# Nanobody mutations against a DUF2442 domain-containing protein from Bacillota

The nanobody covered a surface of this Bacillota DUF2442 domain-containing protein made of exposed strand residues, nearby polar side chains and the C-terminal tail. All structures and effects were computed, with each effect taken from a comparison of predicted interfaces, and nothing was measured.

Target: MKSPDIIRAKVLDDYLIHITFENGEERIFDIKPYLKYPVFKPLKDEKEFNSYKIVDGTIEWSCGADLSTDTFYIESKALKNNAIM

Starting nanobody: EVQLVESGGGLVRAGGSLRLSCAASLRTSGVAIEAMGWFRQDPGKEREFVAAIALYLDTTSYPDSVKGRFTISKDNARNAVYLQMNNLKPEDTAVYYCAVRVLVIGEPEDKIYWGQGTQVTVSS

The two are predicted to dock like this:
């Protein structure tokens, strides 16, 4: 099955990203494991981490860092769609 | 670890109002507060769900016993939730507990943390 496209993303504290997919799923993704790679190192700067857009169903940062939609979908954790504990 | 600070309880006459507050602080990396809410408990009884809000999804939930009278709201800047309790009845008397559901990245199960509780007493 093909991963759904990303339609919205909001960067959070601690290098987390709240991602909304076109199928209505909401997920939390952690970019920290990728910061060791050279293309992602600029994201350690808060201004650079906040400089992103949704391009072709995935997230791309101004510095040129990106990941596939499949990576964002498979490696994220789904938010529960209820407010009950 | 998550710390919860509750406030706002007290004594009020039937028909009155109170506003409870709960603020959460996180010290651990790789976690996010997914939902916050309130439960209440009388001595010798099971804990009863009162209200909850999903912080990223903005959905709310209430049991029929409080619908229309209680409203939960959030302040994301303060990691806080508030419970506005209107038209209070003697049966609303209980210890009210703040609860937070925390999502841990890389773990399949969420963790729940509880506050110390605050007493609400509604007199006739």

Numbering is sequential along each chain and follows no antibody scheme. Mutated positions always belong to the binder. Each variant was compared with the working design, the best up to that point.

## 1. Position 54

Glutamate in place of Ala54 in CDR2 left the modelled interaction about unchanged and was not kept. Packing against target Ala83 gave way to a hydrogen bond with its backbone. Binder Arg101 lost contact with target Ile84 and Met85, possibly offsetting that bond.

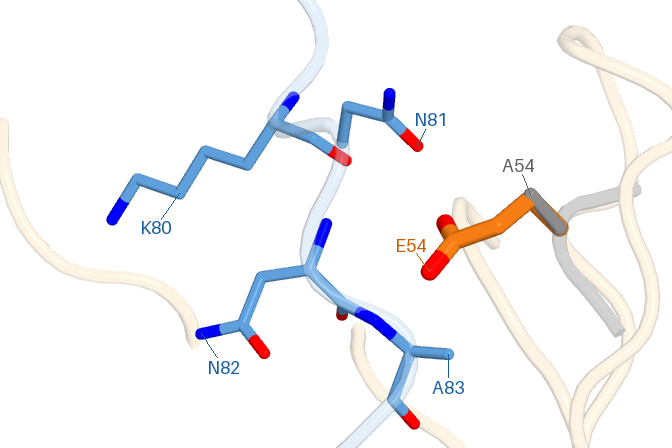
Glutamate in place of Ala54 near target Lys80 to Ala83, with the old side chain gray, the new one orange and target residues blue. In every panel, a dashed line is a polar contact in that particular model; only those that persist from model to model count as bonds in the text.

## 2. Position 105

Leucine in place of Ile105 in CDR3 ranked about level, so isoleucine stayed. Leucine still met target Ile28 and also reached Leu16, Asp30 and Lys77, but the wider contact brought no predicted benefit.

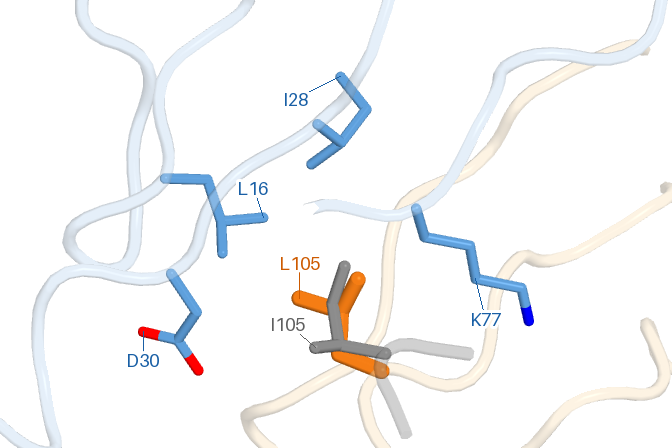
Leucine in place of Ile105, with target Leu16, Ile28, Asp30 and Lys77.

## 3. Position 32

Leucine in place of Ala32 in CDR1 strengthened the modelled interaction and entered the working design. Alanine had only grazed target Leu16, whereas leucine rested against Ile28. Covering this hydrophobic strand residue probably outweighed the contacts that binder Tyr56 lost with target Ile28 and Leu79.

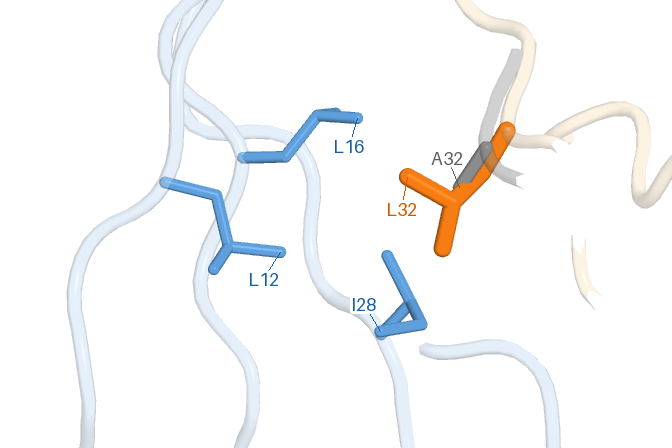
Leucine in place of Ala32, with target Leu12, Leu16 and Ile28.

## 4. Position 59

Valine in place of Thr59 in CDR2 was superior by the score and was retained. Threonine had brushed target Asn81, and valine, similar in shape but nonpolar, lay just as loosely beside Asn81, Asn82 and Ala83. The benefit may have been indirect: binder Leu32 gained contact with target Leu16, and binder Arg101 a hydrogen bond to target Asn82.

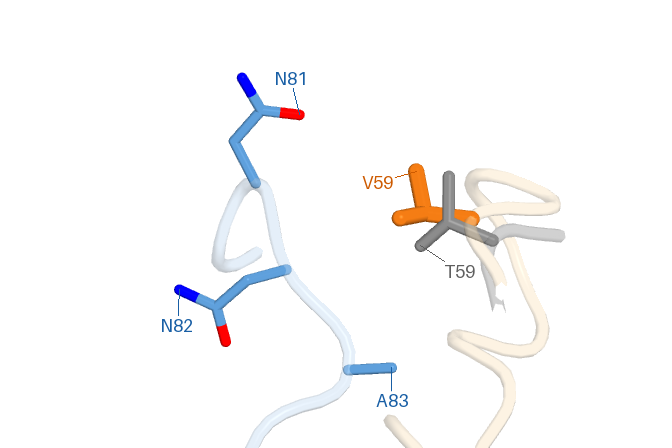
Valine in place of Thr59, with target Asn81, Asn82 and Ala83.

## 5. Position 54

With methionine in place of Ala54, the variant was expected to be a stronger binder and became the working design. Alanine had met only target Ala83, while methionine lay along Lys80 to Ala83. A long, uncharged side chain apparently suited this stretch of the tail. Binder Ala35 and Ala99 also gained contact with target Ala83 and Met85, respectively.

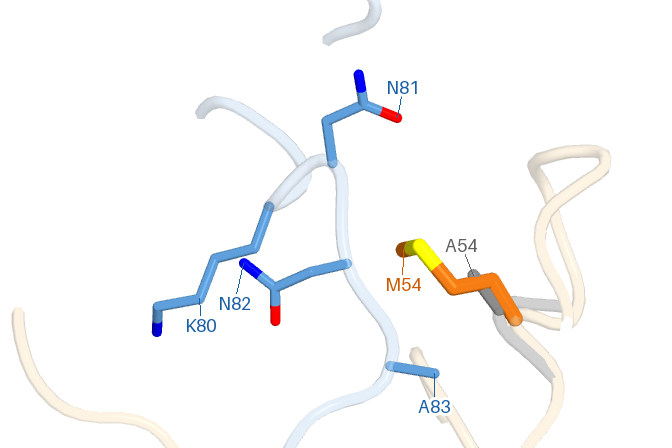
Methionine in place of Ala54, with target Lys80 to Ala83.

## 6. Position 56

Phenylalanine in place of Tyr56 in CDR2 ranked lower and was dropped. Both rings sat against target Leu12, so the contacts did not explain why removing the hydroxyl mattered.

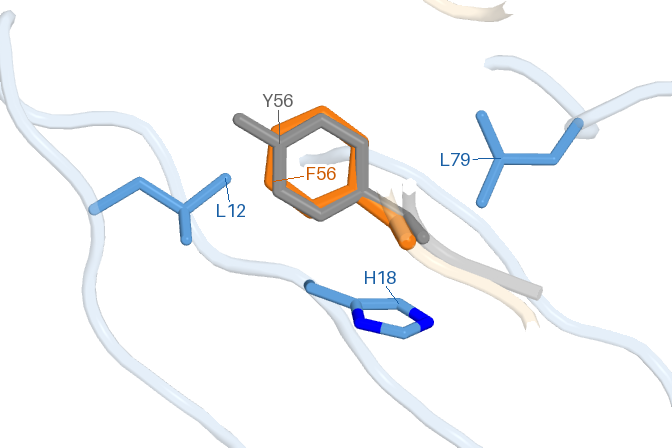
Phenylalanine in place of Tyr56, with target Leu12, His18 and Leu79.

## 7. Position 104

Isoleucine in place of Val104 in CDR3 had a neutral predicted effect, and valine remained. Both hydrogen-bonded to target Lys77 through their own backbone, which a slightly larger side chain need not disturb.

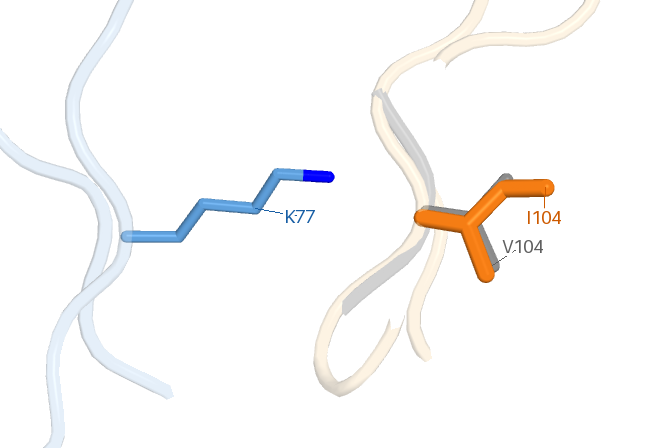
Isoleucine in place of Val104, with target Lys77.

## 8. Position 105

Valine in place of Ile105 ranked about the same and was not adopted. It kept the contact with target Ile28 and added Asp30, while binder Leu103 also reached Ile28. The site seemed to tolerate a smaller hydrophobic residue.

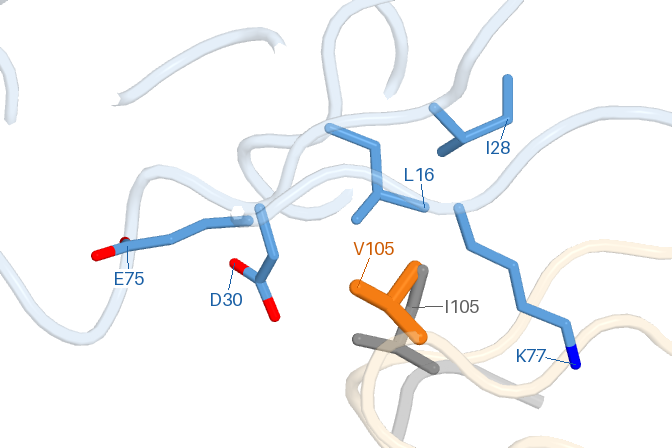
Valine in place of Ile105, with target Leu16, Ile28, Asp30 and Lys77.

## 9. Position 101

Glutamate in place of Arg101 in CDR3 made the modelled interaction far weaker and was rejected. It replaced a like-charge pairing with target Lys80 by a salt bridge. However, arginine's hydrogen bonds to target Asn82 and the Ile84 backbone disappeared, as did its packing against Ala83 and Met85. That hold on the tail probably mattered more than matching one charge.

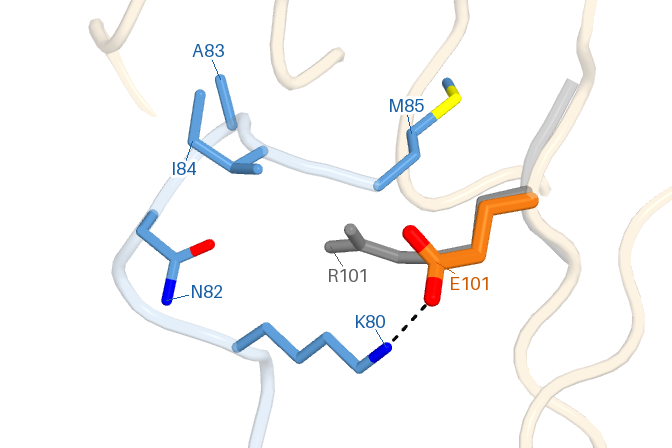
Glutamate in place of Arg101, with target Lys80 and Asn82 to Met85.

## 10. Position 52

Asparagine in place of Ala52 in CDR2 was markedly inferior by the score and was discarded. It stayed against target Ala83 and added a hydrogen bond to the Ile84 backbone. Binder Ala35 and Met54 both lost contact with target Ala83, however, suggesting that the extra bulk displaced the tail.

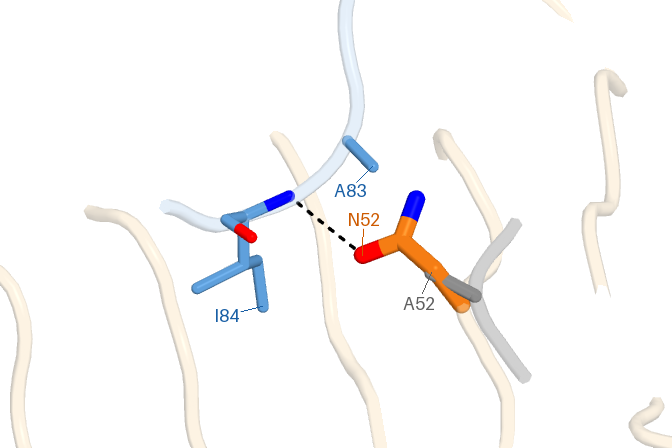
Asparagine in place of Ala52, with target Ala83 and Ile84.

## 11. Positions 54, 103 and 105

This variant combined glutamine in place of Met54, methionine in place of Leu103 and leucine in place of Ile105. It ranked higher, and all three were carried forward.

Gln54 traded some of methionine's packing for a hydrogen bond to the backbone of target Lys80, while still touching Asn82. In CDR3, Met103 extended leucine's contact with target Lys77 to the hydrophobic Ile28 and Leu79. Leu105 reached target Leu16 as well as Ile28. No single mutation could be credited, although Leu105 alone had been neutral in an earlier background.

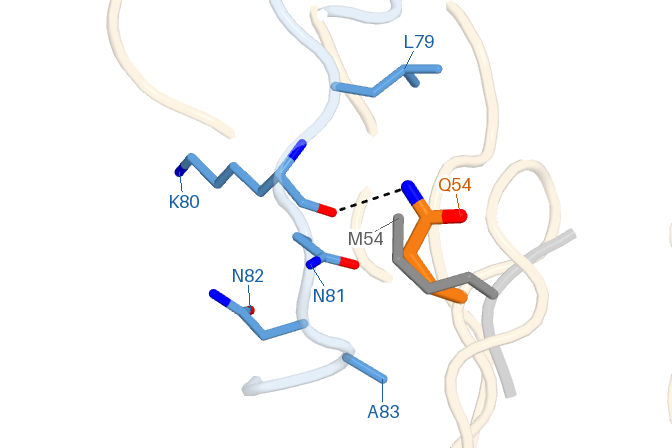
Glutamine in place of Met54, with target Leu79 to Ala83.

## 12. Positions 34, 57 and 110

Proline in place of Glu34 (CDR1), glutamine in place of Leu57 (CDR2) and asparagine in place of Asp110 (CDR3) together had a strongly negative predicted effect. None was kept.

Pro34 lost glutamate's hydrogen bond to the backbone of target Lys80 and most of its contact with Leu79. Gln57 only skimmed target Glu26 and Leu79, where leucine had sat closely. Uncharged Asn110 exchanged salt bridges with target Lys77 and Lys80 for a hydrogen bond to Asn82. Any of these losses could have contributed.

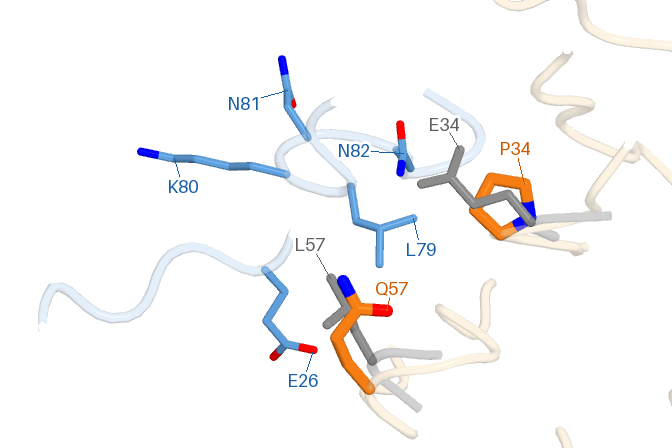
Glutamine in place of Leu57 and proline in place of Glu34, with target Glu26 and Leu79 to Asn82.

## 13. Position 52

Isoleucine in place of Ala52 gave an expected weaker binder, so alanine stayed. Contact shifted from target Ala83 to Met85, and binder Arg101 lost a hydrogen bond to target Asn82. Since a polar and a nonpolar replacement both ranked lower, size was the likely problem.

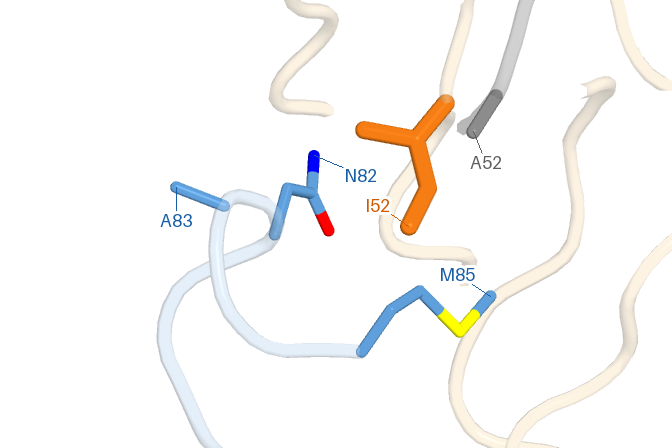
Isoleucine in place of Ala52, with target Asn82, Ala83 and Met85.

## 14. Position 53

The modelled interaction weakened with asparagine in place of Ile53 in CDR2, and the variant was set aside. Isoleucine had scarcely reached target Ala83, and asparagine made no stable contact. Binder Ala35, Gln54 and Ala99 lost contacts along the tail while others formed, so isoleucine may have supported the surrounding structure.

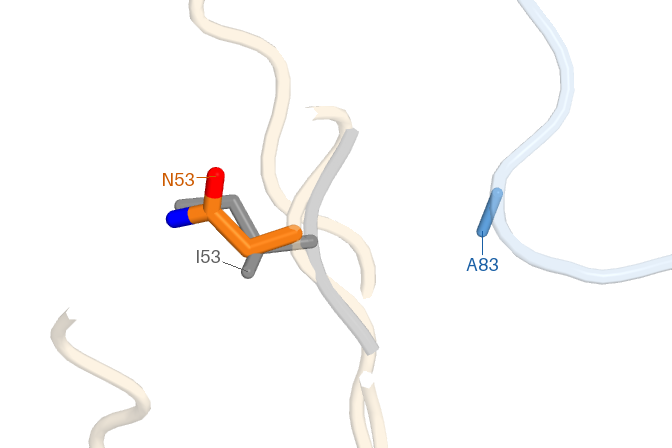
Asparagine in place of Ile53, with target Ala83.

## 15. Positions 31, 100 and 101

Alanine in place of Val31 (CDR1), with glycine in place of Val100 and leucine in place of Arg101 (both CDR3), ranked lower and was not retained. Positions 31 and 100 touched the target only lightly before and after. Leu101 lay against target Ala83 and Ile84 but could not make arginine's hydrogen bonds. That loss was a plausible cause, though the variant did not isolate it.

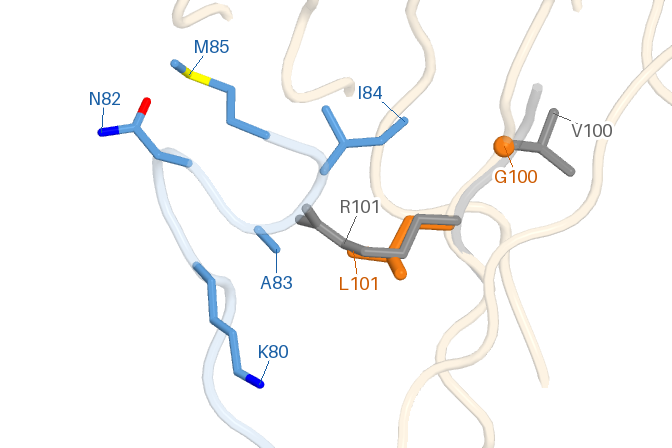
Leucine in place of Arg101 and glycine in place of Val100, with target Lys80 and Asn82 to Met85.

## 16. Position 105

Methionine in place of Leu105 was equivalent by the score, and leucine remained. It exchanged contact with target Leu16 for Asp30 and Lys77. Like every residue tried here, it covered target Ile28, which may have been all the position required.

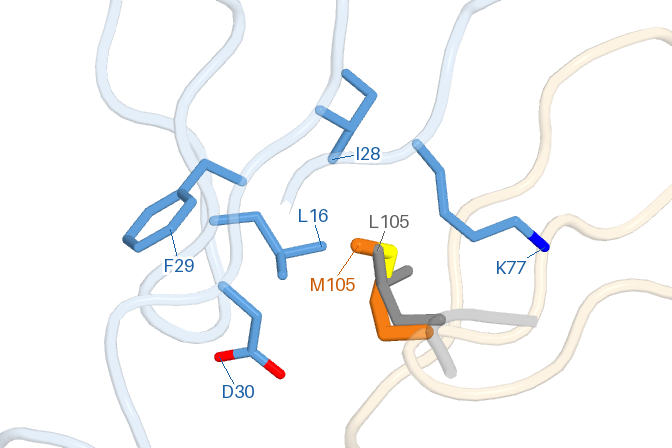
Methionine in place of Leu105, with target Leu16, Ile28, Asp30 and Lys77.

## 17. Position 29

Histidine in place of Ser29 in CDR1 made little predicted difference and was not kept. Serine had hydrogen-bonded to target Asp14 and Lys32. Histidine retained only the Asp14 bond but also leaned against that residue, perhaps compensating.

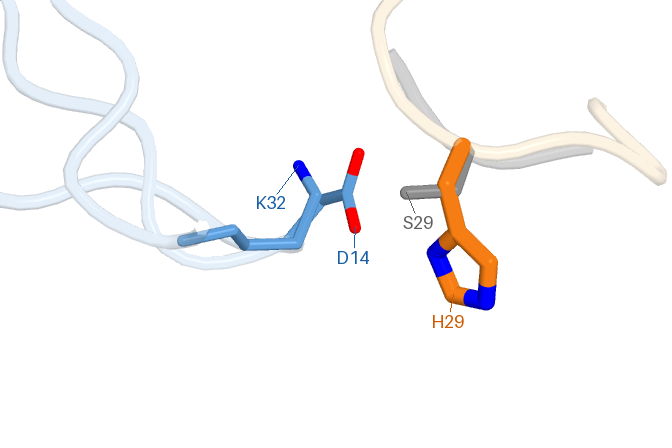
Histidine in place of Ser29, with target Asp14 and Lys32.

## Final design and target preferences

Variant 11 was the best overall, carrying Leu32, Gln54, Val59, Met103 and Leu105. It ranked far higher than the starting nanobody, and its interface was predicted with confidence.

Final nanobody: EVQLVESGGGLVRAGGSLRLSCAASLRTSGVLIEAMGWFRQDPGKEREFVAAIQLYLDVTSYPDSVKGRFTISKDNARNAVYLQMNNLKPEDTAVYYCAVRVMVLGEPEDKIYWGQGTQVTVSS

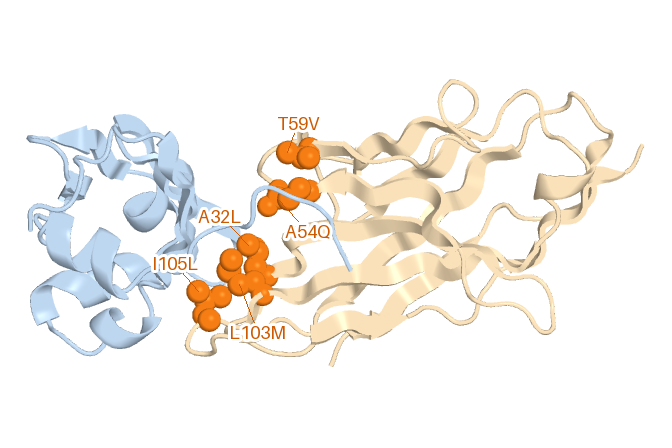
The final complex, with the target pale blue, the binder pale orange and side chains that differ from the start as orange spheres.

The predictions favored hydrophobic cover for target Leu16, Ile28 and Leu79, supplied by binder Leu32, Met103 and an interchangeable hydrophobic residue at 105. Next to target Leu12, they preferred tyrosine to phenylalanine at binder position 56.

Along the target's tail, they favored arginine at binder position 101 for hydrogen bonding, a small alanine at 52, a long uncharged side chain at 54, and nonpolar residues at 53 and 59. Binder Glu34, Leu57 and Asp110, the last pairing with target Lys77 and Lys80, appeared worth preserving, although they were changed only as a group.

The changes to avoid, by these predictions, were added bulk at binder position 52 and any new salt bridge or hydrogen bond that came at the expense of the wider hold on target Lys80 to Met85.